Researcher: The target is the response receiver CheY associated with MCPs of class 36H, from bacteria: MNNKVMIIDDNEYIRESIEILFRAKRINVLTASGGEECLHHLEAGFRGVLLMDIMMPEMDGWDTIRQMVARGLYEGNTILMLTAMGEPDGRMEEIQKYVTDYLTKPFNPTALLEAVEYYHQLLVSGSTDVRQ

The starting minibinder is: MTEMERKLDEATEAFLEEFNIKRFADLTPDEVYEAMIEFFETNPDVPEELGLDELSDDDLEQFLFELLQQLLRINKELRRAR

Computed backbone of the complex, before any changes:
């Protein structure tokens, strides 16, 4: 029942595939088709591991992080950026400090699950010193 | 076209040849996944013919993940055309 991961990606088949595969492992995934829906979920109280696609129309992954910080929604979240090979955009050094890791597309679902479990365990163990 | 894209297309064609198109369009997303898995379980010569048995475990899982996405796309396109 408790969601520990959100996938933010404008490709509906990627979102559906991740939901299907993670559900087989009894992990519920919250989905967002873009940055605005991601922010809506965070405002509604979601905190956890965010699998954030970089390239999205309207509000890309970097813009979404800026909005998270500006709205005070960053605390309690771990951000993993989903990037294509050779694409890490260094344009925003200030914003990069909010990204915990990068996962390269096309990604292996087992590796994705392992990353989610690892970083979620860090969040719940208090490594980020979260108090609420 | 990359070798992986060619393998994806060939696997898709083989899968859809086994299914009636109208029946495939009626599947839910979970049923598409289940049908994909059953197809490979009941047609073990297909992975060999496509060279999938030569892939590392990681590459095979990536292939199956990409195939699922392709089948979900076709399923939805067929549903919208009805």
């Amino acid at each position: 029942m408790n969601n520990k991961v959100m996938i933010i990606d404008d490709n509906e088949y990627i979102r559906e595939s991740i939901e299907i595969l993670f559900r087989a492992k009894r992990i519920n995934v919250l989905t967002a088709s873009g940055g605005e829906e991601c922010l809506h979920h965070l405002e509604a109280g979601f905190r956890g591991v965010l699998l954030m696609d970089i390239m999205m129309p309207e509000m890309d992954g970097w813009d979404t992080i800026r909005q998270m910080v500006a709205r005070g929604l960053y605390e309690g979240n771990t951000i993993l950026m989903l990037t294509a090979m050779g694409e890490p955009d260094g344009r925003m050094e200030e914003i990069q400090k909010y990204v915990t890791d990068y996962l390269t597309k096309p990604f292996n679902p087992t590796a994705l699950l392992e990353a989610v479990e690892y970083y979620h365990q860090l969040l719940v163990s208090g490594s980020t010193d979260v108090r609420q | 076209m990359t070798e992986m894209e060619r393998k994806l297309d060939e696997a898709t064609e083989a899968f859809l040849e086994e299914f009636n198109i109208k029946r495939f369009a009626d599947l839910t997303p979970d049923e598409v996944y289940e049908a994909m898995i059953e197809f490979f379980e009941t047609n073990p010569d297909v992975p060999e013919e496509l060279g999938l048995d030569e892939l590392s475990d990681d590459d095979l899982e990536q292939f199956l993940f990409e195939l699922l996405q392709q089948l979900l796309r076709i399923n939805k396109e067929l549903r919208r055309a009805r």

Modeller: All structures here, and all verdicts on whether binding rises, falls or holds, are computed rather than measured.

Researcher: Does changing the binder's E to R at both positions 61 and 66 improve binding?

Modeller: No, a large regression is predicted. Binder E61 hydrogen-bonds to target N108 and T110 and rests against P109, while binder E66 only grazes target P106. The variant has no reliable placement, perhaps because arginine cannot accept hydrogen bonds as glutamate does.

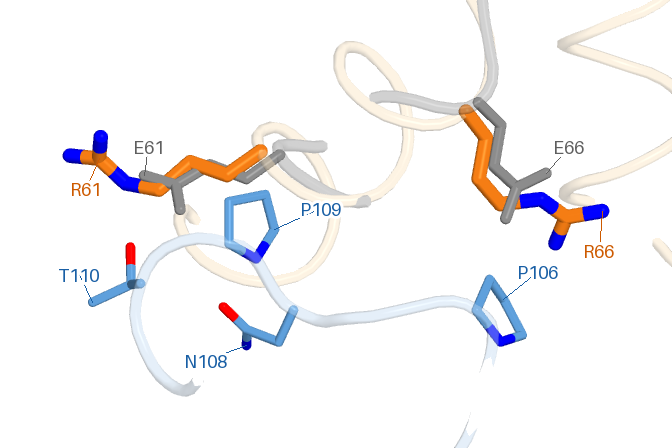
E to R at positions 61 and 66 near target P106, N108, P109 and T110, with old side chains gray, new ones orange and target residues blue. Dashes in these pictures mark polar contacts in a single prediction; the discussion ignores those that don't recur across predictions.

Researcher: Do E to F at position 61 and F to E at position 65 make it bind better?

Modeller: No, predicted binding is far worse. Binder F65 nestles among target S17, I18, L21, F107 and P109. Burying a charge in that mostly oily patch is probably costly, as is losing position 61's hydrogen bonds. No convincing complex emerges.

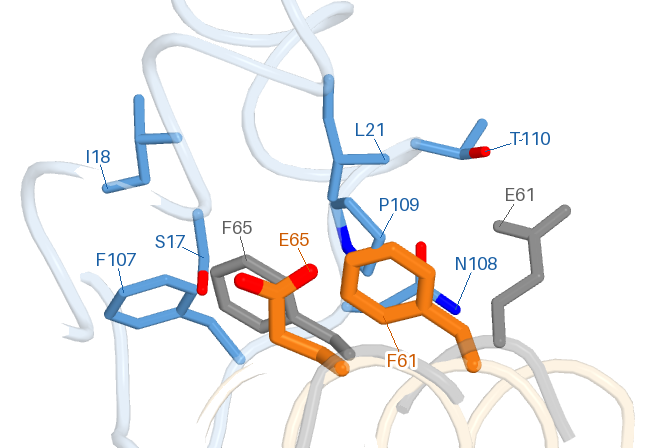
E to F at position 61 and F to E at position 65, overlaid on the earlier pose, near target I18, L21, F107 and N108.

Researcher: Say we put in D to H at position 30 and Q to N at position 69. Gain, loss or no real change?

Modeller: A large predicted loss. Binder D30 forms a salt bridge with target R23, and binder Q69 lies against target Y13 and I14. Histidine removes the negative charge and asparagine shortens the reach, so either could explain why the variant's position is uncertain.

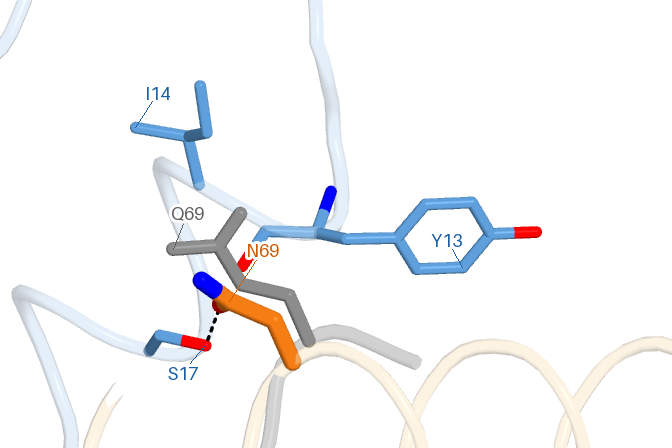
Q to N at position 69 beside target Y13, I14 and S17.

Researcher: With D to S at position 30 and R to T at position 73, is affinity lost or gained?

Modeller: Much of the predicted affinity is lost. Serine cannot keep the salt bridge to target R23, and threonine may fall short of target Y13, which binder R73 touches. There is no dependable structure to check this against.

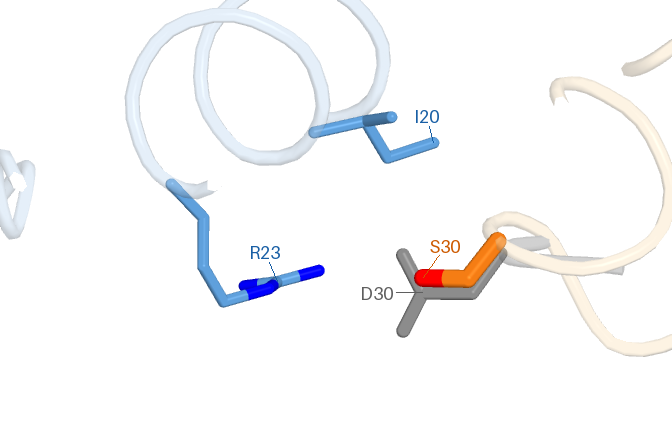
D to S at position 30, overlaid on the earlier pose, near target I20 and R23.

Researcher: Is binding impaired by E to H at position 61 and L to Y at position 72?

Modeller: Yes, severely, in the prediction. Binder L72 fits against target Y13, E16 and I20, where tyrosine may be too bulky. Histidine may also disrupt the hydrogen bonds to target N108 and T110. The new contacts are unresolved.

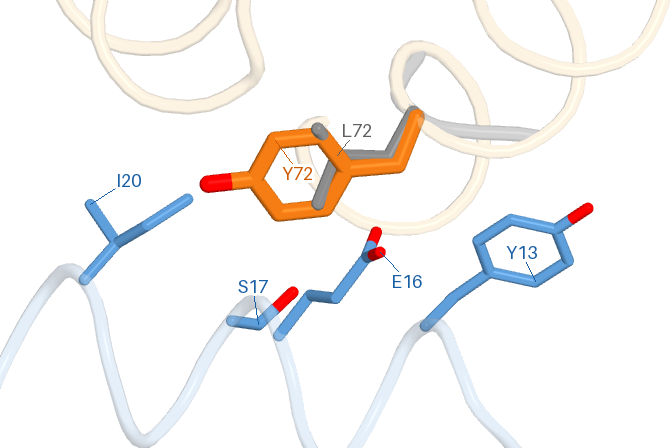
L to Y at position 72, overlaid on the earlier pose, near target Y13, E16 and I20.

Researcher: Are P to Y at position 29 and F to I at position 65 an improvement?

Modeller: No, a large computed regression. Binder P29 only brushes target I20, whereas binder F65 fills the hydrophobic patch. Shorter, branched isoleucine may fill it poorly, but with no settled complex, tyrosine could also be responsible.

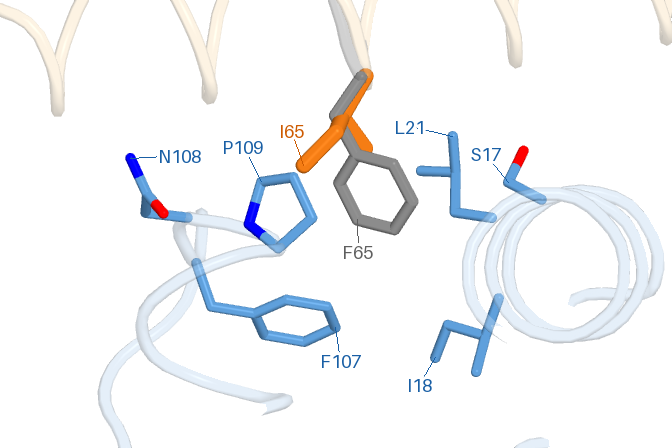
F to I at position 65, overlaid on the earlier pose, near target I18, L21, F107 and P109.

Researcher: Do D to W at position 30 and R to L at position 73 strengthen binding?

Modeller: No, it is predicted to bind worse. Tryptophan lies against target I20, R23 and A24, and leucine keeps the contact with target Y13. Binder Y33 shifts from target L21 to A24, and binder Q69 leaves target Y13 and I14 to hydrogen-bond with S17. The new packing apparently fails to repay the lost salt bridge and contacts.

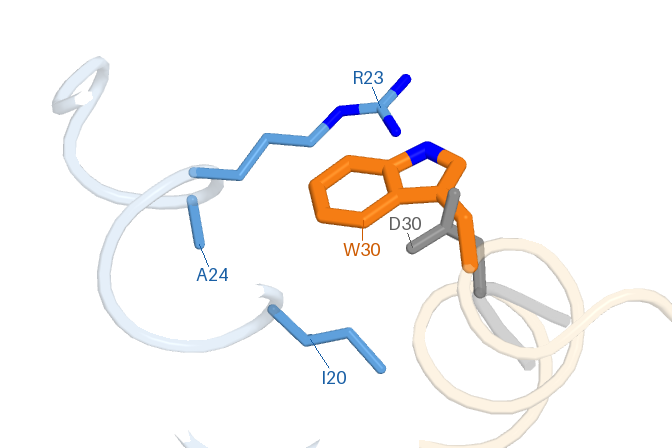
D to W at position 30 beside target I20, R23 and A24.

Researcher: Suppose we make E to H at position 61 and Q to Y at position 69. Gain, loss or neither?

Modeller: A heavy predicted loss. The glutamate bonding to target N108 and T110 goes again, and tyrosine may crowd target Y13 and I14. The variant cannot be placed reliably, and the starting design remains the running best.

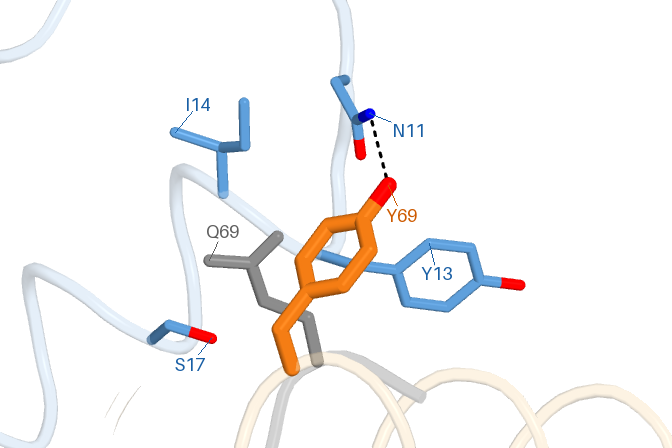
Q to Y at position 69 beside target N11, Y13, I14 and S17.

Researcher: Do Y to N at position 33 and S to P at position 56 lose or gain affinity?

Modeller: They gain predicted affinity, and both enter the running best. Binder Y33 touches target I20 and L21, while asparagine keeps only I20. Binder Q69 adds packing and a hydrogen bond with target S17. Position 56 has no steady target contact before or after, though proline may stiffen its loop. This step cannot separate the two effects.

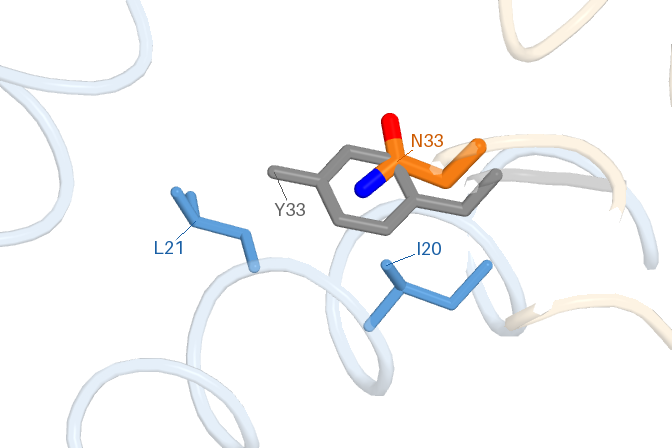
Y to N at position 33 beside target I20 and L21.

Researcher: On that background, do P to Y at position 29 and L to E at position 68 impair binding?

Modeller: Yes, modelled binding drops sharply. Binder L68 sits against target S17 and I20, and binder P29 skims target E16 and I20. A charge beside that isoleucine is plausibly unfavorable, but there is no trustworthy arrangement to show it.

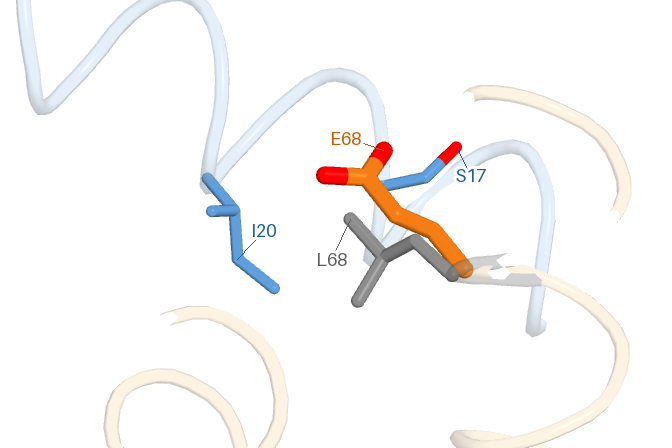
L to E at position 68, overlaid on the earlier pose, near target S17 and I20.

Researcher: Is F to L at position 65 with L to M at position 68 an improvement?

Modeller: No, a large predicted regression. Both substitutions stay hydrophobic, yet the binder finds no clear seat. The patch around target L21 and F107 may need phenylalanine's broad ring, although methionine could also fit poorly against target S17 and I20.

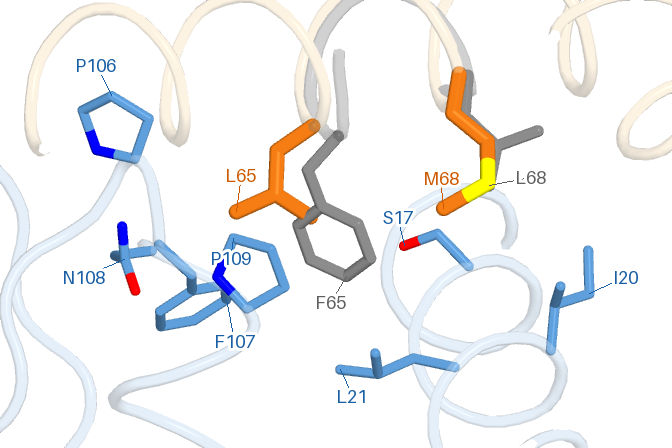
F to L at position 65 and L to M at position 68, overlaid on the earlier pose, near target S17, I20, L21 and F107.

Researcher: Does it bind better with P to Q at position 29 and R to W at position 73?

Modeller: No, it is expected to bind far worse. Proline's light contacts explain little. Tryptophan may fit against target Y13 less easily than flexible arginine, but its placement is uncertain.

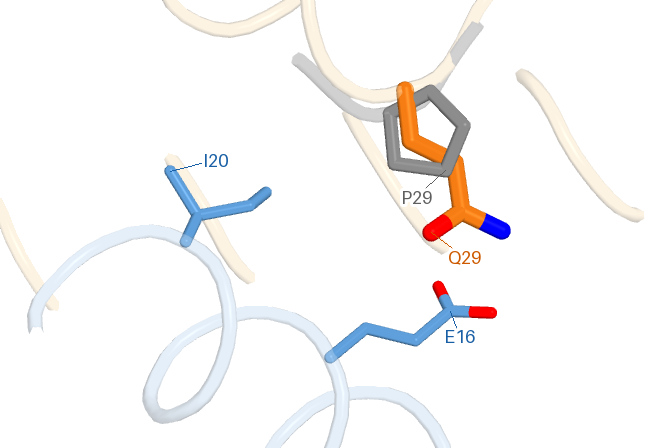
P to Q at position 29, overlaid on the earlier pose, near target E16 and I20.

Researcher: Say we introduce N to Y at position 33 and E to V at position 66. Gain, loss or no real change?

Modeller: No real change is predicted, so neither is kept. Binder position 33 still touches target I20, and position 66 still touches target P106. Restoring tyrosine hints that asparagine is dispensable, unless valine masks a cost.

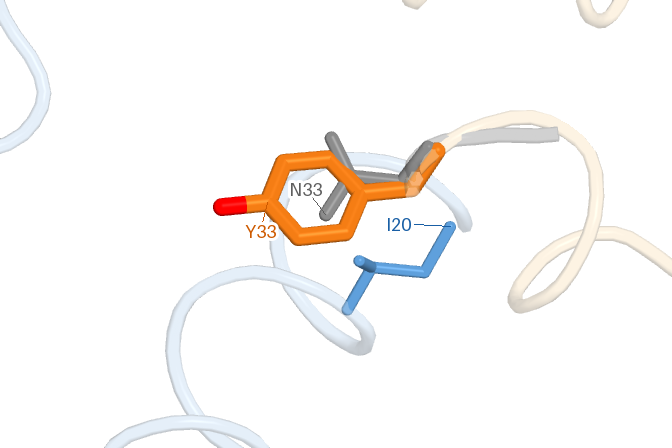
N to Y at position 33 beside target I20.

Researcher: Does Q to R at position 69 with L to Q at position 72 lose or gain affinity?

Modeller: Computed affinity falls steeply. In the running best, binder Q69 hydrogen-bonds to target S17, and binder L72 covers target E16, S17 and I20. Arginine may be too long and glutamine too polar for those roles. No credible binding mode appears.

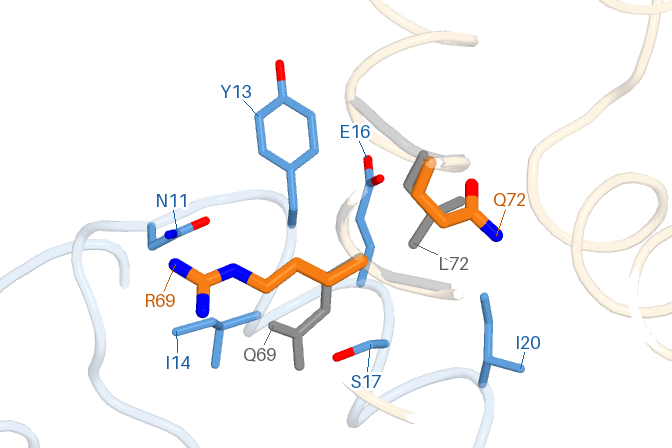
Q to R at position 69 and L to Q at position 72, overlaid on the earlier pose, near target Y13, E16, S17 and I20.

Researcher: Is binding impaired by E to D at position 66 and R to W at position 73?

Modeller: Yes, greatly, by prediction. The old side chains meet target P106 and Y13 respectively, and the new contacts are unknown. Both steps with tryptophan at 73 fare badly, casting suspicion on it without isolating it.

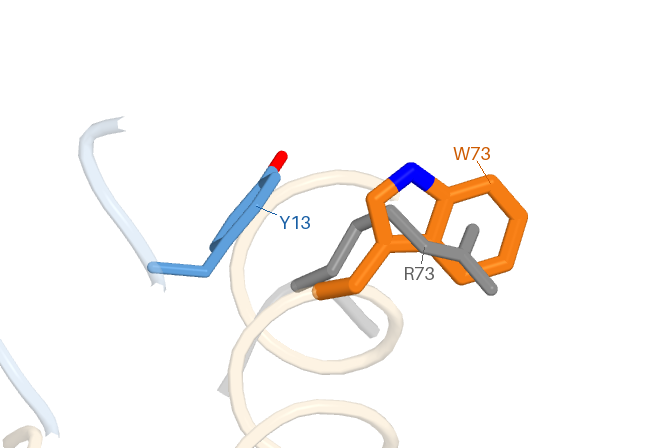
R to W at position 73 beside target Y13.

Researcher: Do Q to T at position 62 and L to M at position 64 improve binding?

Modeller: Yes, an improvement is predicted, and both are kept. Threonine retains glutamine's packing against target P106 and F107 but loses its hydrogen bond to the P106 backbone. Neither residue at binder position 64 steadily touches the target. The contacts do not explain this gain.

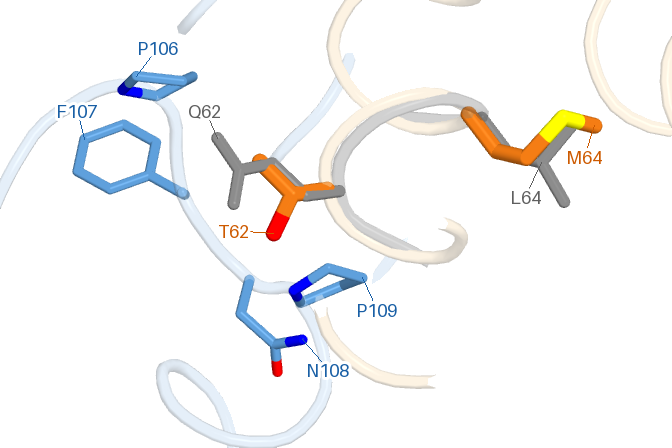
Q to T at position 62 and L to M at position 64, with target P106, F107, N108 and P109.

Researcher: Which design is best overall?

Modeller: The one carrying N33, P56, T62 and M64, which is predicted to bind far better than the start, with a confidently modelled interface: MTEMERKLDEATEAFLEEFNIKRFADLTPDEVNEAMIEFFETNPDVPEELGLDELPDDDLETFMFELLQQLLRINKELRRAR

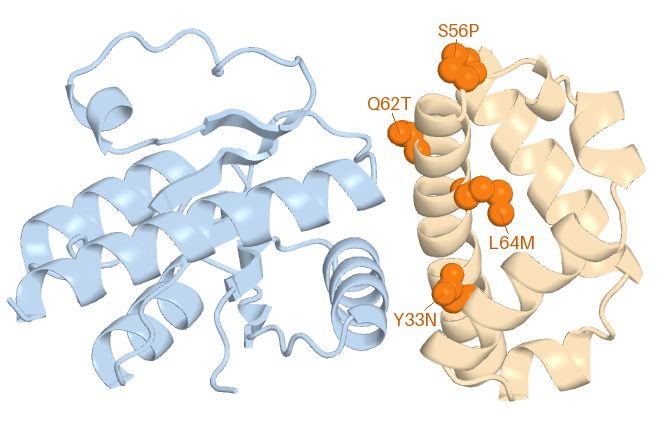
The final complex, with the target pale blue, the binder pale orange and side chains that differ from the start as orange spheres.

Researcher: What does this target want from a binder?

Modeller: The predictions favor one main binder helix, with aromatic F65 in the patch around target I18, L21, F107 and P109, and leucines at 68 and 72 over target S17 and I20. Polar partners surround these: binder E61 for target N108 and T110, binder Q69 for target S17, and the binder's D58 backbone for target N108. Salt bridges join binder K76 to target E12 and, from another helix, binder D30 to target R23. Binder T62 rests against target P106 and F107, and binder R73 against target Y13.

The predictions disfavor variants that remove the acids at binder positions 30 or 61, replace the ring at 65, make 68 or 72 polar, resize 69 or put tryptophan at 73. Position 33 appears more tolerant. Because every substitution comes paired with another, each single-position preference remains an inference.